The target is CopZ, a small bacterial chaperone that carries copper ions to partner proteins. The site on it takes in the N-terminal strand, a nearby loop and the start of a helix, and the binder is a 125-residue nanobody.

Target sequence: MATVTLKVEGMSCNHCKEAVEGSLKKLPGVKSAVVDLDAKTATVTYEEGAVSVDQMKKAVEDQGYDVV

Starting nanobody: DVQLVESGGGLVQPGGSLRLSCAASGRSLSDRLVGWFRQAPGKAREFVVAIYREIIFTDAVSLEGRFTISRDNAKNTVYLQINSLRPEDTAVYYCASRPADTLDGFMRPEEYDYWGQGTLVTVSS

In silico complex, binder last:
């Protein structure tokens, strides 16, 4: 079990937060995904080997936001 | 070649704080994944925390809030802030770096290609 905190630019509202959290939670092996709009972060807890950080970045970028 | 030099270790009282530094020369750390590991006497080397750009990597099971990693790209330096120190935190702390062409395996010491010499942190009782 690992945790990564991504810095995500472009999130400004609850719809942004819900979209990012939803896309991350759909990935296999993700246990939780929590967006903090004030910190501009997405914190993902996941099973190593079931999903990669690159897949998480892609999921966030597919929603239209930049992962720094 | 990347050269890593840790500093900031020493003897501290329980409940105290230390800030460890990992200064790099030879190449910029800005495009590398940088991790802190520690090794207590008689124990295996253990992952503490890592950083790549602004992405922070932790072990999900432990360490809430006591260990904070940061970087200063202008000084080519990564820091480890250790708060609320306990005797069980006594260890040699190592800074390591690796390429970031994949971000998987960040907790595995064998994935890191450059290592510092370590800095000893001793927490007295």
């Amino acid at each position: 079990m690992a945790t990564v905190t991504l810095k995500v630019e472009g999130m400004s509202c609850n719809h942004c937060k819900e979209a990012v959290e939803g896309s991350l939670k759909k990935l296999p092996g993700v246990k939780s995904a929590v967006v903090d709009l004030d910190a501009k972060t997405a914190t993902v807890t996941y099973e190593e080997g079931a999903v990669s950080v690159d897949q998480m970045k892609k999921a966030v970028e597919d929603q239209g936001y930049d992962v720094v | 070649d990347v050269q890593l030099v840790e500093s900031g270790g020493g003897l501290v009282q329980p409940g105290g704080s230390l800030r460890l530094s990992c200064a790099a020369s030879g190449r910029s750390l800005s495009d590398r994944l940088v991790g802190w590991f520690r090794q207590a006497p008689g124990k295996a080397r253990e992952f503490v925390v890592a950083i790549y750009r602004e992405i922070i990597f932790t072990d999900a099971v432990s360490l809430e809030g006591r260990f904070t990693i940061s970087r200063d790209n202008a000084k080519n330096t990564v820091y480890l802030q250790i708060n609320s120190l306990r005797p069980e935190d006594t260890a040699v702390y190592y800074c390591a770096s690796r390429p970031a062409d994949t971000l998987d395996g960040f907790m595995r010491p064998e994935e890191y290609d450059y290592w510092g010499q370590g800095t000893l942190v001793t927490v007295s009782s």

Residues are numbered sequentially along each chain, without an antibody numbering scheme. Nothing here is measured: all structures and outcomes are computed predictions.

In the starting design, the binder's CDR2 runs alongside the target strand, with backbone hydrogen bonds from I56 to target T5 and from T58 to target T3. Binder E54, I55 and F57 rest on target K7, L6 and V4 respectively, and framework A60 covers target M1 and A2. From CDR3, L103, F106 and M107 reach target V53, A2 and E48. Every mutation is in the binder, and each mutant is made from the running best, initially this design.

What does L103D/F106V do to predicted binding? In CDR3, L103 lies against target V53 and F106 against target A2. The pair impairs it and is not kept. The model finds no reliable placement for this mutant. Burying a charged aspartate against valine is a likely cost, though the smaller side chain at 106 may also matter.

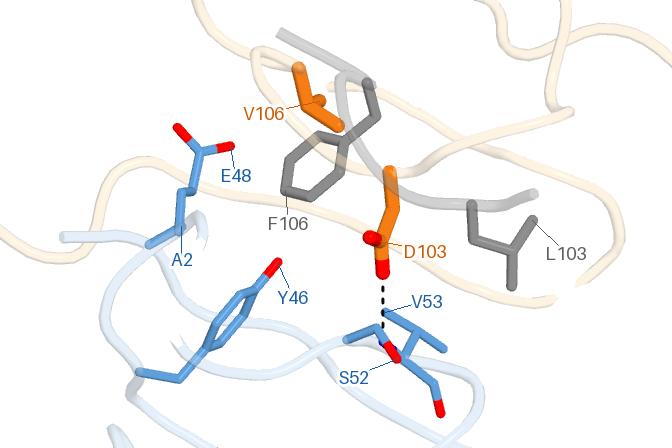
L103D/F106V near target A2, Y46, E48 and V53, with old side chains in gray, new ones in orange and target residues in blue. Dashes in these pictures mark polar contacts in a single prediction; the discussion ignores those that don't recur across predictions.

Does the D104L mutant hold onto the target as well as before? D104, in CDR3, only grazes target S52 and V53. No, it is predicted to hold on less well, and aspartate stays. The bound arrangement becomes uncertain. Such light contacts do not explain the loss, but aspartate may help to shape the loop.

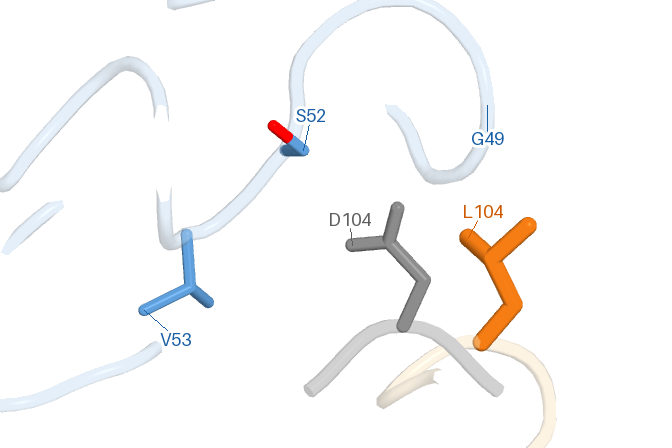
D104L beside target G49, S52 and V53.

Relative to the running best, would E54R/D59F be expected to raise or lower binding? In CDR2, E54 rests on target K7 and D59 brushes target M1. Lower it, most likely, so the pair is dropped. No dependable complex emerges. Arginine might be repelled by the target's lysine, but its effect cannot be separated from that of the bulky phenylalanine.

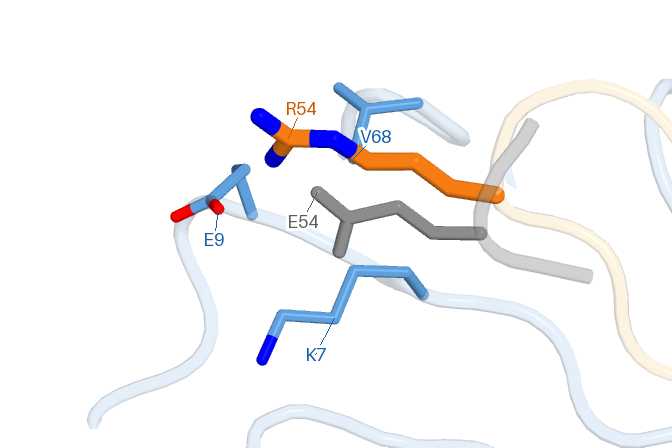
E54R with target K7, E9 and V68.

Is D59N positive, negative or null for predicted affinity? It removes the charge from the residue that brushes target M1 while keeping its shape. Null, most likely, and the starting design remains the running best. N59 makes only glancing contact with target M1 and T3, which suggests that the charge matters little in this setting.

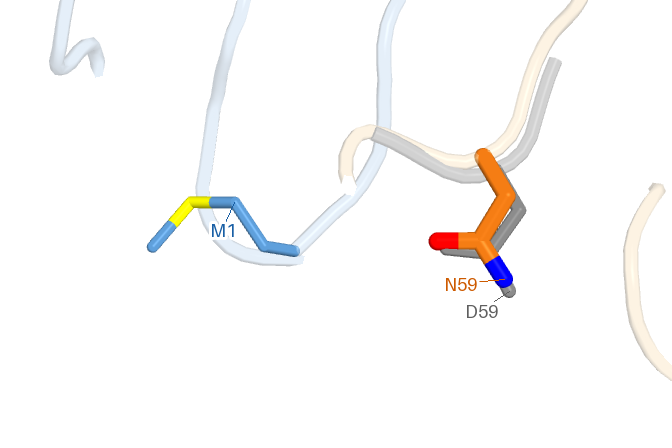
D59N next to target M1.

How does T58E/G105Y affect binding? T58 pairs through its backbone with target T3, while G105 in CDR3 has no lasting contact. The pair enhances predicted binding and becomes the running best. E58 keeps the backbone bond, Y105 just reaches target E48 and G49, and binder F106 now also lies against target V4. Replacing a flexible glycine may steady CDR3, although neither mutation can be credited alone.

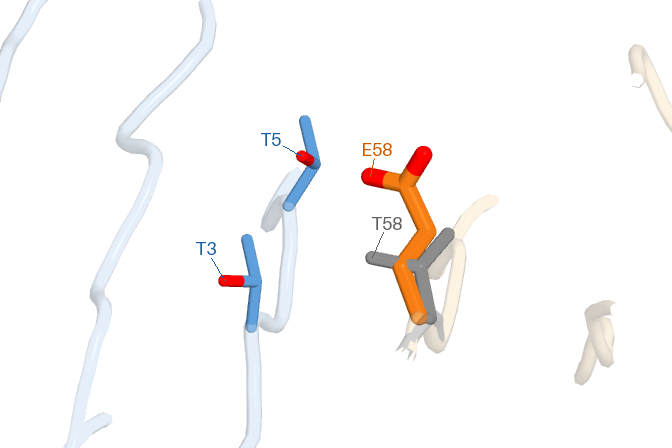
T58E alongside target T3 and T5.

With I56V/L103T, does the binder keep its hold? I56 forms a backbone bond with target T5, and L103 leans on target V53. No, the modelled hold is weaker, and both mutations are discarded. V56 retains the backbone bond, but T103 scarcely reaches target V53. Binder Y105 gains a backbone hydrogen bond to target E48, while binder E54, D104 and F106 lose their packing against target K7, S52 and V4. Threonine is probably too short and polar to replace leucine, though the trimmed side chain at 56 may contribute.

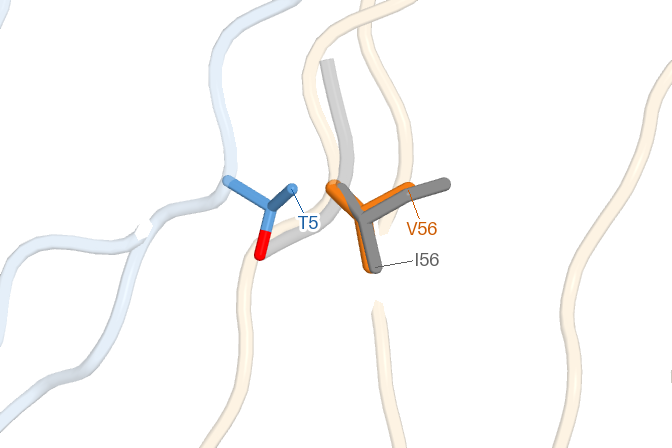
I56V opposite target T5.

Now that the running best carries E58 and Y105, would D59N raise or lower binding? D59 still only skims target M1. Neither: predicted binding is about the same, and the mutation is not adopted. N59 skims the same methionine, so removing the charge appears to offer the target nothing new here.

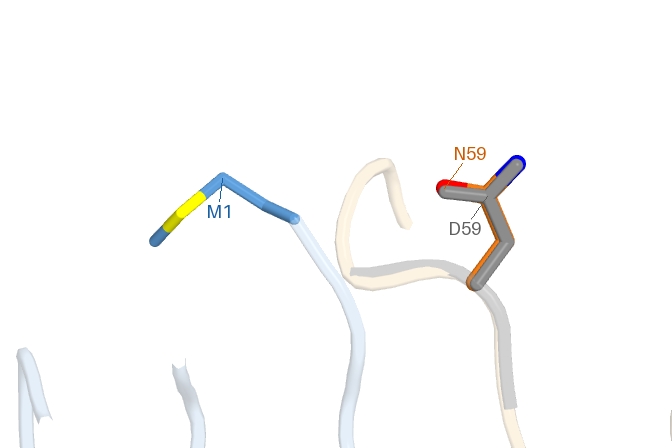
D59N and the neighbouring target M1.

How does L103W/F106L rate for affinity: positive, negative or null? L103 sits on target V53, and F106 spans target A2 and V4. Strongly negative, by prediction, so the running best stands. The model cannot settle on where this mutant binds. Tryptophan may be too bulky for the place leucine fills, but the simultaneous change at 106 leaves the cause open.

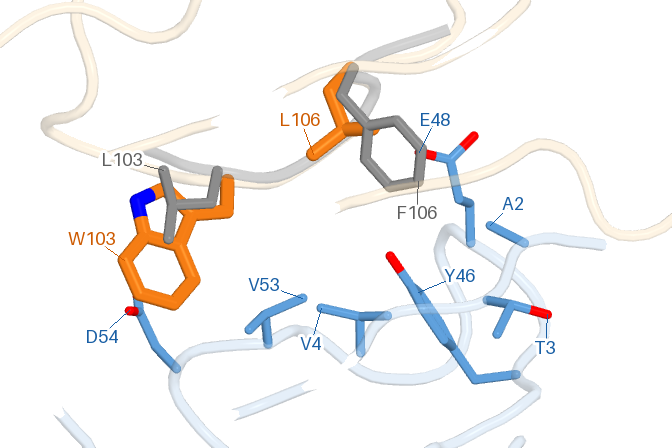
L103W/F106L among target A2, V4, Y46, E48, V53 and D54.

What does F106I alone do to binding? It replaces the aromatic ring lying on target A2 and V4 with a smaller, branched hydrophobic side chain. It enhances predicted binding and is carried forward. In place of that packing, I106 makes a backbone hydrogen bond to target E48. Binder Y105 gains packing and a backbone hydrogen bond with the same glutamate, and F57 reaches target V53, although D104 eases away from target S52. Isoleucine plausibly lets CDR3 settle closer to the target loop, so the benefit is shared among several residues.

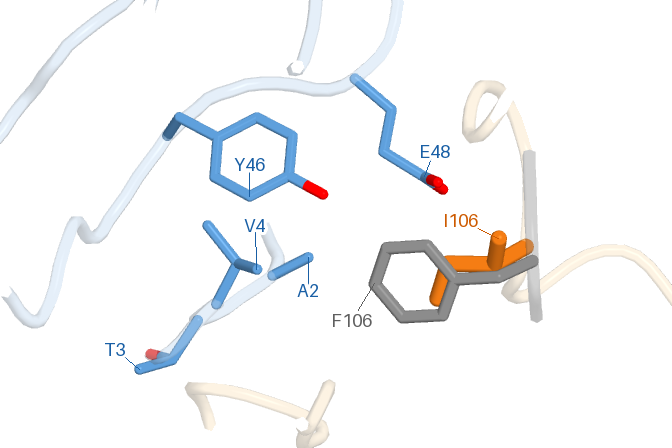
F106I with target A2, V4, Y46 and E48.

Does the F57V/L103W mutant hold on as well as the running best? F57 in CDR2 bridges target V4 and V53, and L103 meets that same V53. No, it is expected to hold on far less well and is set aside. V57 reaches only target V4. W103 lies against target V53 and D54, with a backbone hydrogen bond to the latter, but binder Y105 loses its bond and packing with target E48. The pair probably disturbs the hydrophobic fit around target V53, and new contacts need not repay those they displace.

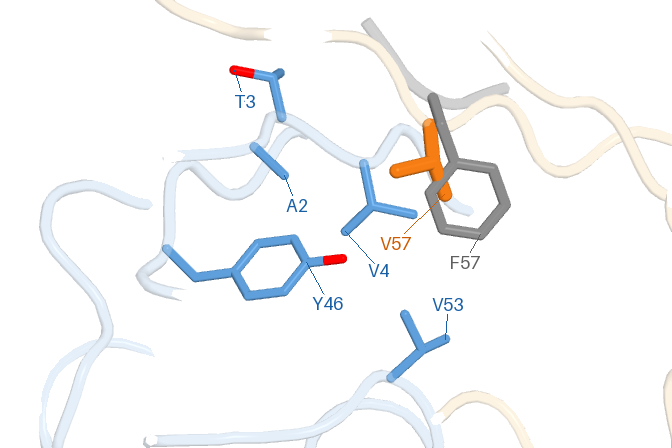
F57V facing target V4, Y46 and V53.

Should T102D be expected to raise or lower binding? T102 lies in CDR3 and makes no persistent contact with the target. Neither; it would likely leave binding unchanged, and threonine stays. D102 finds no steady partner either, so the added charge presumably sits outside the interface.

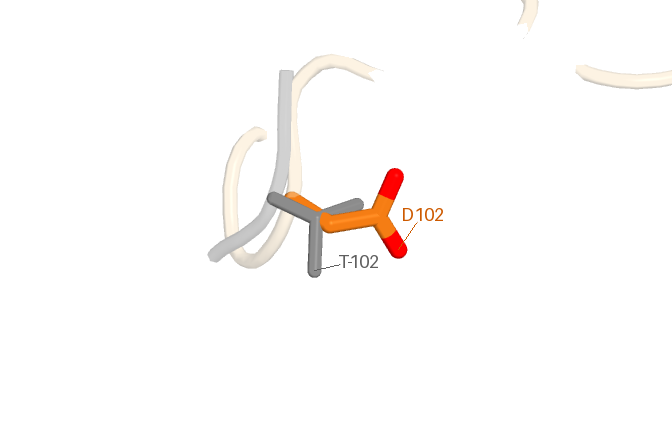
T102D, with no target residue near enough to be drawn.

Would L103I/Y105V count as positive, negative or null for affinity? L103 rests on target V53, while Y105 covers target E48 and G49 and has a backbone hydrogen bond to the former. Negative in the prediction, by a wide margin, and the pair is dropped. The binder shifts on the target: I103 merely grazes target S52 and V53, and V105 keeps only its packing with target E48. Both new side chains branch close to the backbone and may lack the reach or shape of the old ones, though their shares of the loss are unknown.

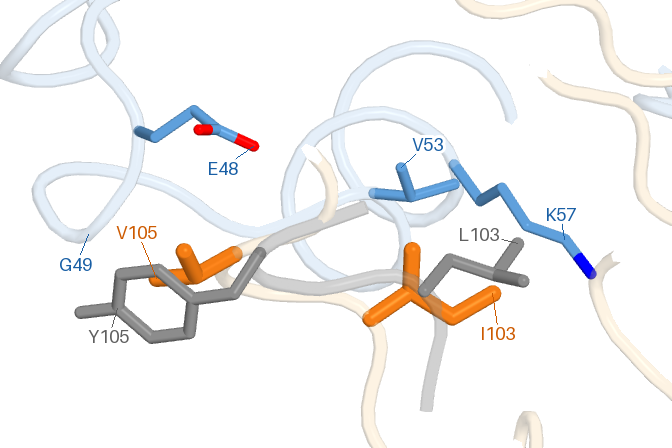
L103I/Y105V near target E48, G49, V53 and K57.

What is the effect of D104Y on binding? At this stage D104 lightly touches target E48, S52 and V53. It severely impairs predicted binding and is rejected. No well-defined complex is obtained. Since leucine also does poorly here, the loop may need a small or negatively charged residue at this position, something the faint contacts alone would not reveal.

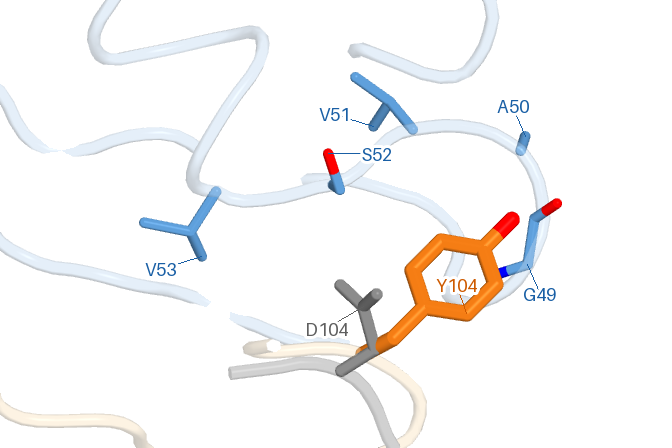
D104Y beside the target stretch from G49 to V53.

Does the binder hold on as well with E54P? In the running best, E54 of CDR2 lies against V68, the target's C-terminal residue. Yes, about as well in the model, so the running best is unchanged. P54 lies against the same valine, suggesting that this contact does not require glutamate.

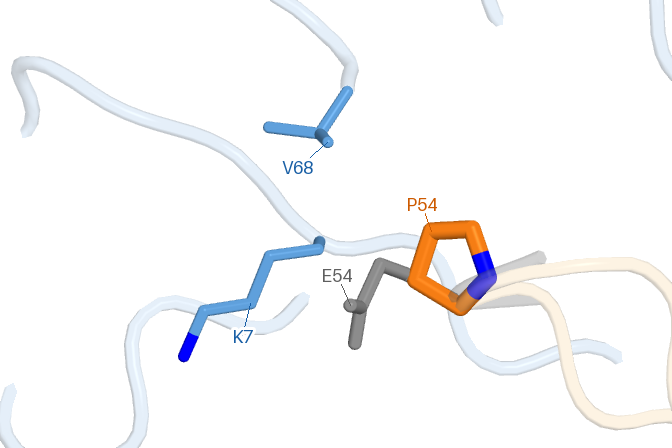
E54P with target K7 and V68.

Would E54V raise or lower binding relative to the running best? It replaces the same glutamate, still resting on target V68. Raise it, according to the prediction, and valine is carried forward. V54 also rests on target V68, so no new partner explains the gain. One valine may simply fit well against another. Proline removes the charge too without helping, which points to shape or backbone preference beyond the loss of charge.

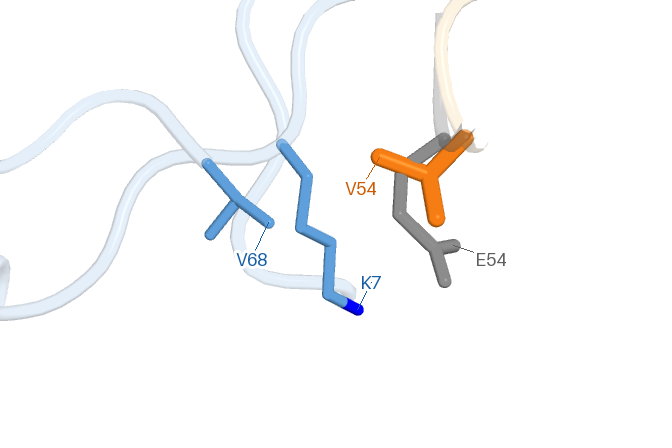
E54V with target K7 and V68.

Is Y105K positive, negative or null for affinity? Y105 spreads over target E48 and G49 and makes a backbone hydrogen bond to that glutamate. The predicted effect is sharply negative, and tyrosine stays. K105 keeps the hydrogen bond but loses the packing on both residues. A lysine near a glutamate looks attractive, yet no salt bridge appears, and this part of the target seems to prefer the broad surface of a ring.

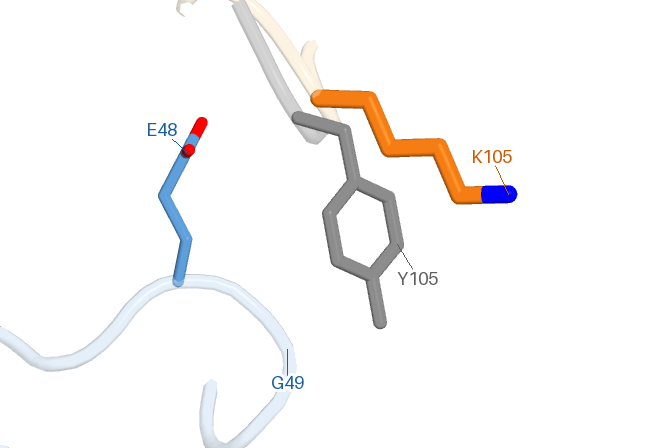
Y105K at target E48 and G49.

What does F57Y do to binding? It adds a hydroxyl to the ring that sits against target V4 and V53. It greatly impairs modelled binding and is not kept. The binder can no longer be placed with any certainty. The likely reason is that these hydrophobic surroundings offer neither room nor a suitable hydrogen bond for the hydroxyl.

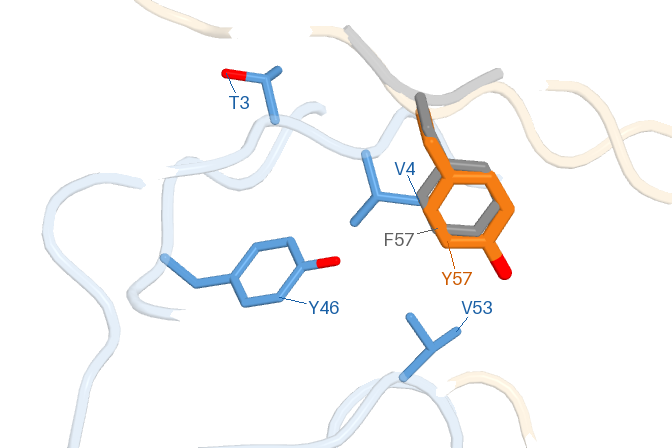
F57Y amid target T3, V4, Y46 and V53.

With V54 and I106 now in place, does a D59N mutant hold on as well as before? D59 continues to brush target M1. Yes, and it is predicted to hold on even better, becoming the running best. N59 itself still touches target M1 only lightly, but binder M107 now packs against that methionine. The same mutation is neutral in earlier backgrounds, so its benefit probably depends on how the intervening mutations have seated the binder.

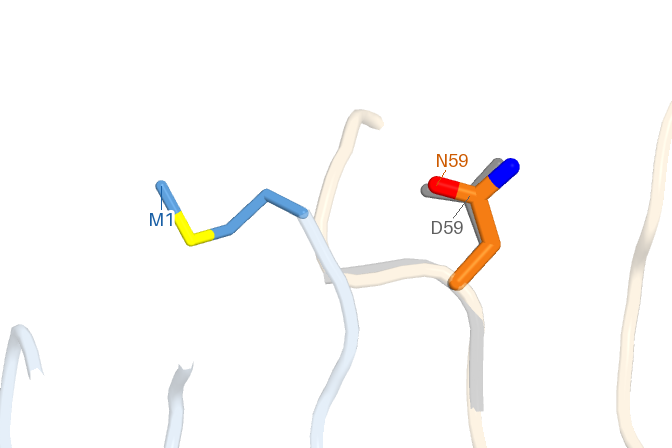
D59N shown with target M1.

The best design overall carries E54V/T58E/D59N/G105Y/F106I. Its predicted binding is far better than that of the starting nanobody, and its interface is modelled with confidence.

Final sequence: DVQLVESGGGLVQPGGSLRLSCAASGRSLSDRLVGWFRQAPGKAREFVVAIYRVIIFENAVSLEGRFTISRDNAKNTVYLQINSLRPEDTAVYYCASRPADTLDYIMRPEEYDYWGQGTLVTVSS

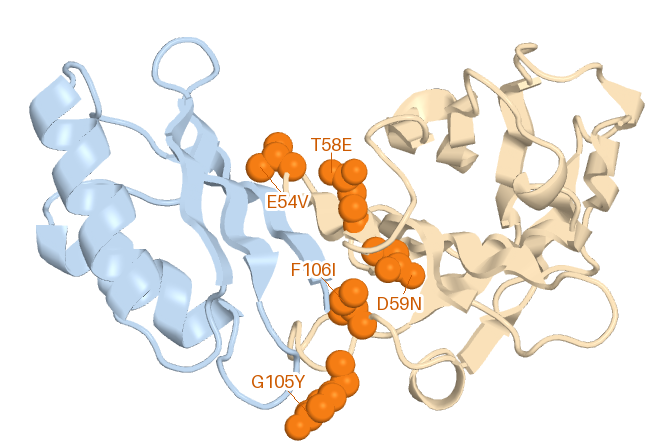
The whole final complex, with the target in pale blue, the binder in pale orange and the side chains that differ from the start as orange spheres.

Against this target, the predictions favor a binder that pairs with the N-terminal strand through its backbone, as I56, E58 and A60 do with target T5, T3 and M1. Hydrophobic side chains support that pairing: valine at 54 on target V68, isoleucine at 55 on target L6, phenylalanine at 57 across target V4 and V53, and leucine at 103 on target V53.

The other anchor is target E48, which takes backbone hydrogen bonds from binder positions 105 to 107. Here the predictions favor tyrosine at 105 to cover target E48 and G49, and isoleucine over phenylalanine at 106, with M107 reaching target M1 and A2. Neutral asparagine at 59 is preferred only once the other retained mutations are present, while position 102 tolerates aspartate without gain.

The predictions disfavor a hydroxyl on the ring at 57, leucine or tyrosine in place of aspartate at 104, and lysine at 105. Every mutant that replaces L103 also fares worse, though always alongside a second mutation, so leucine remains the best-supported choice there.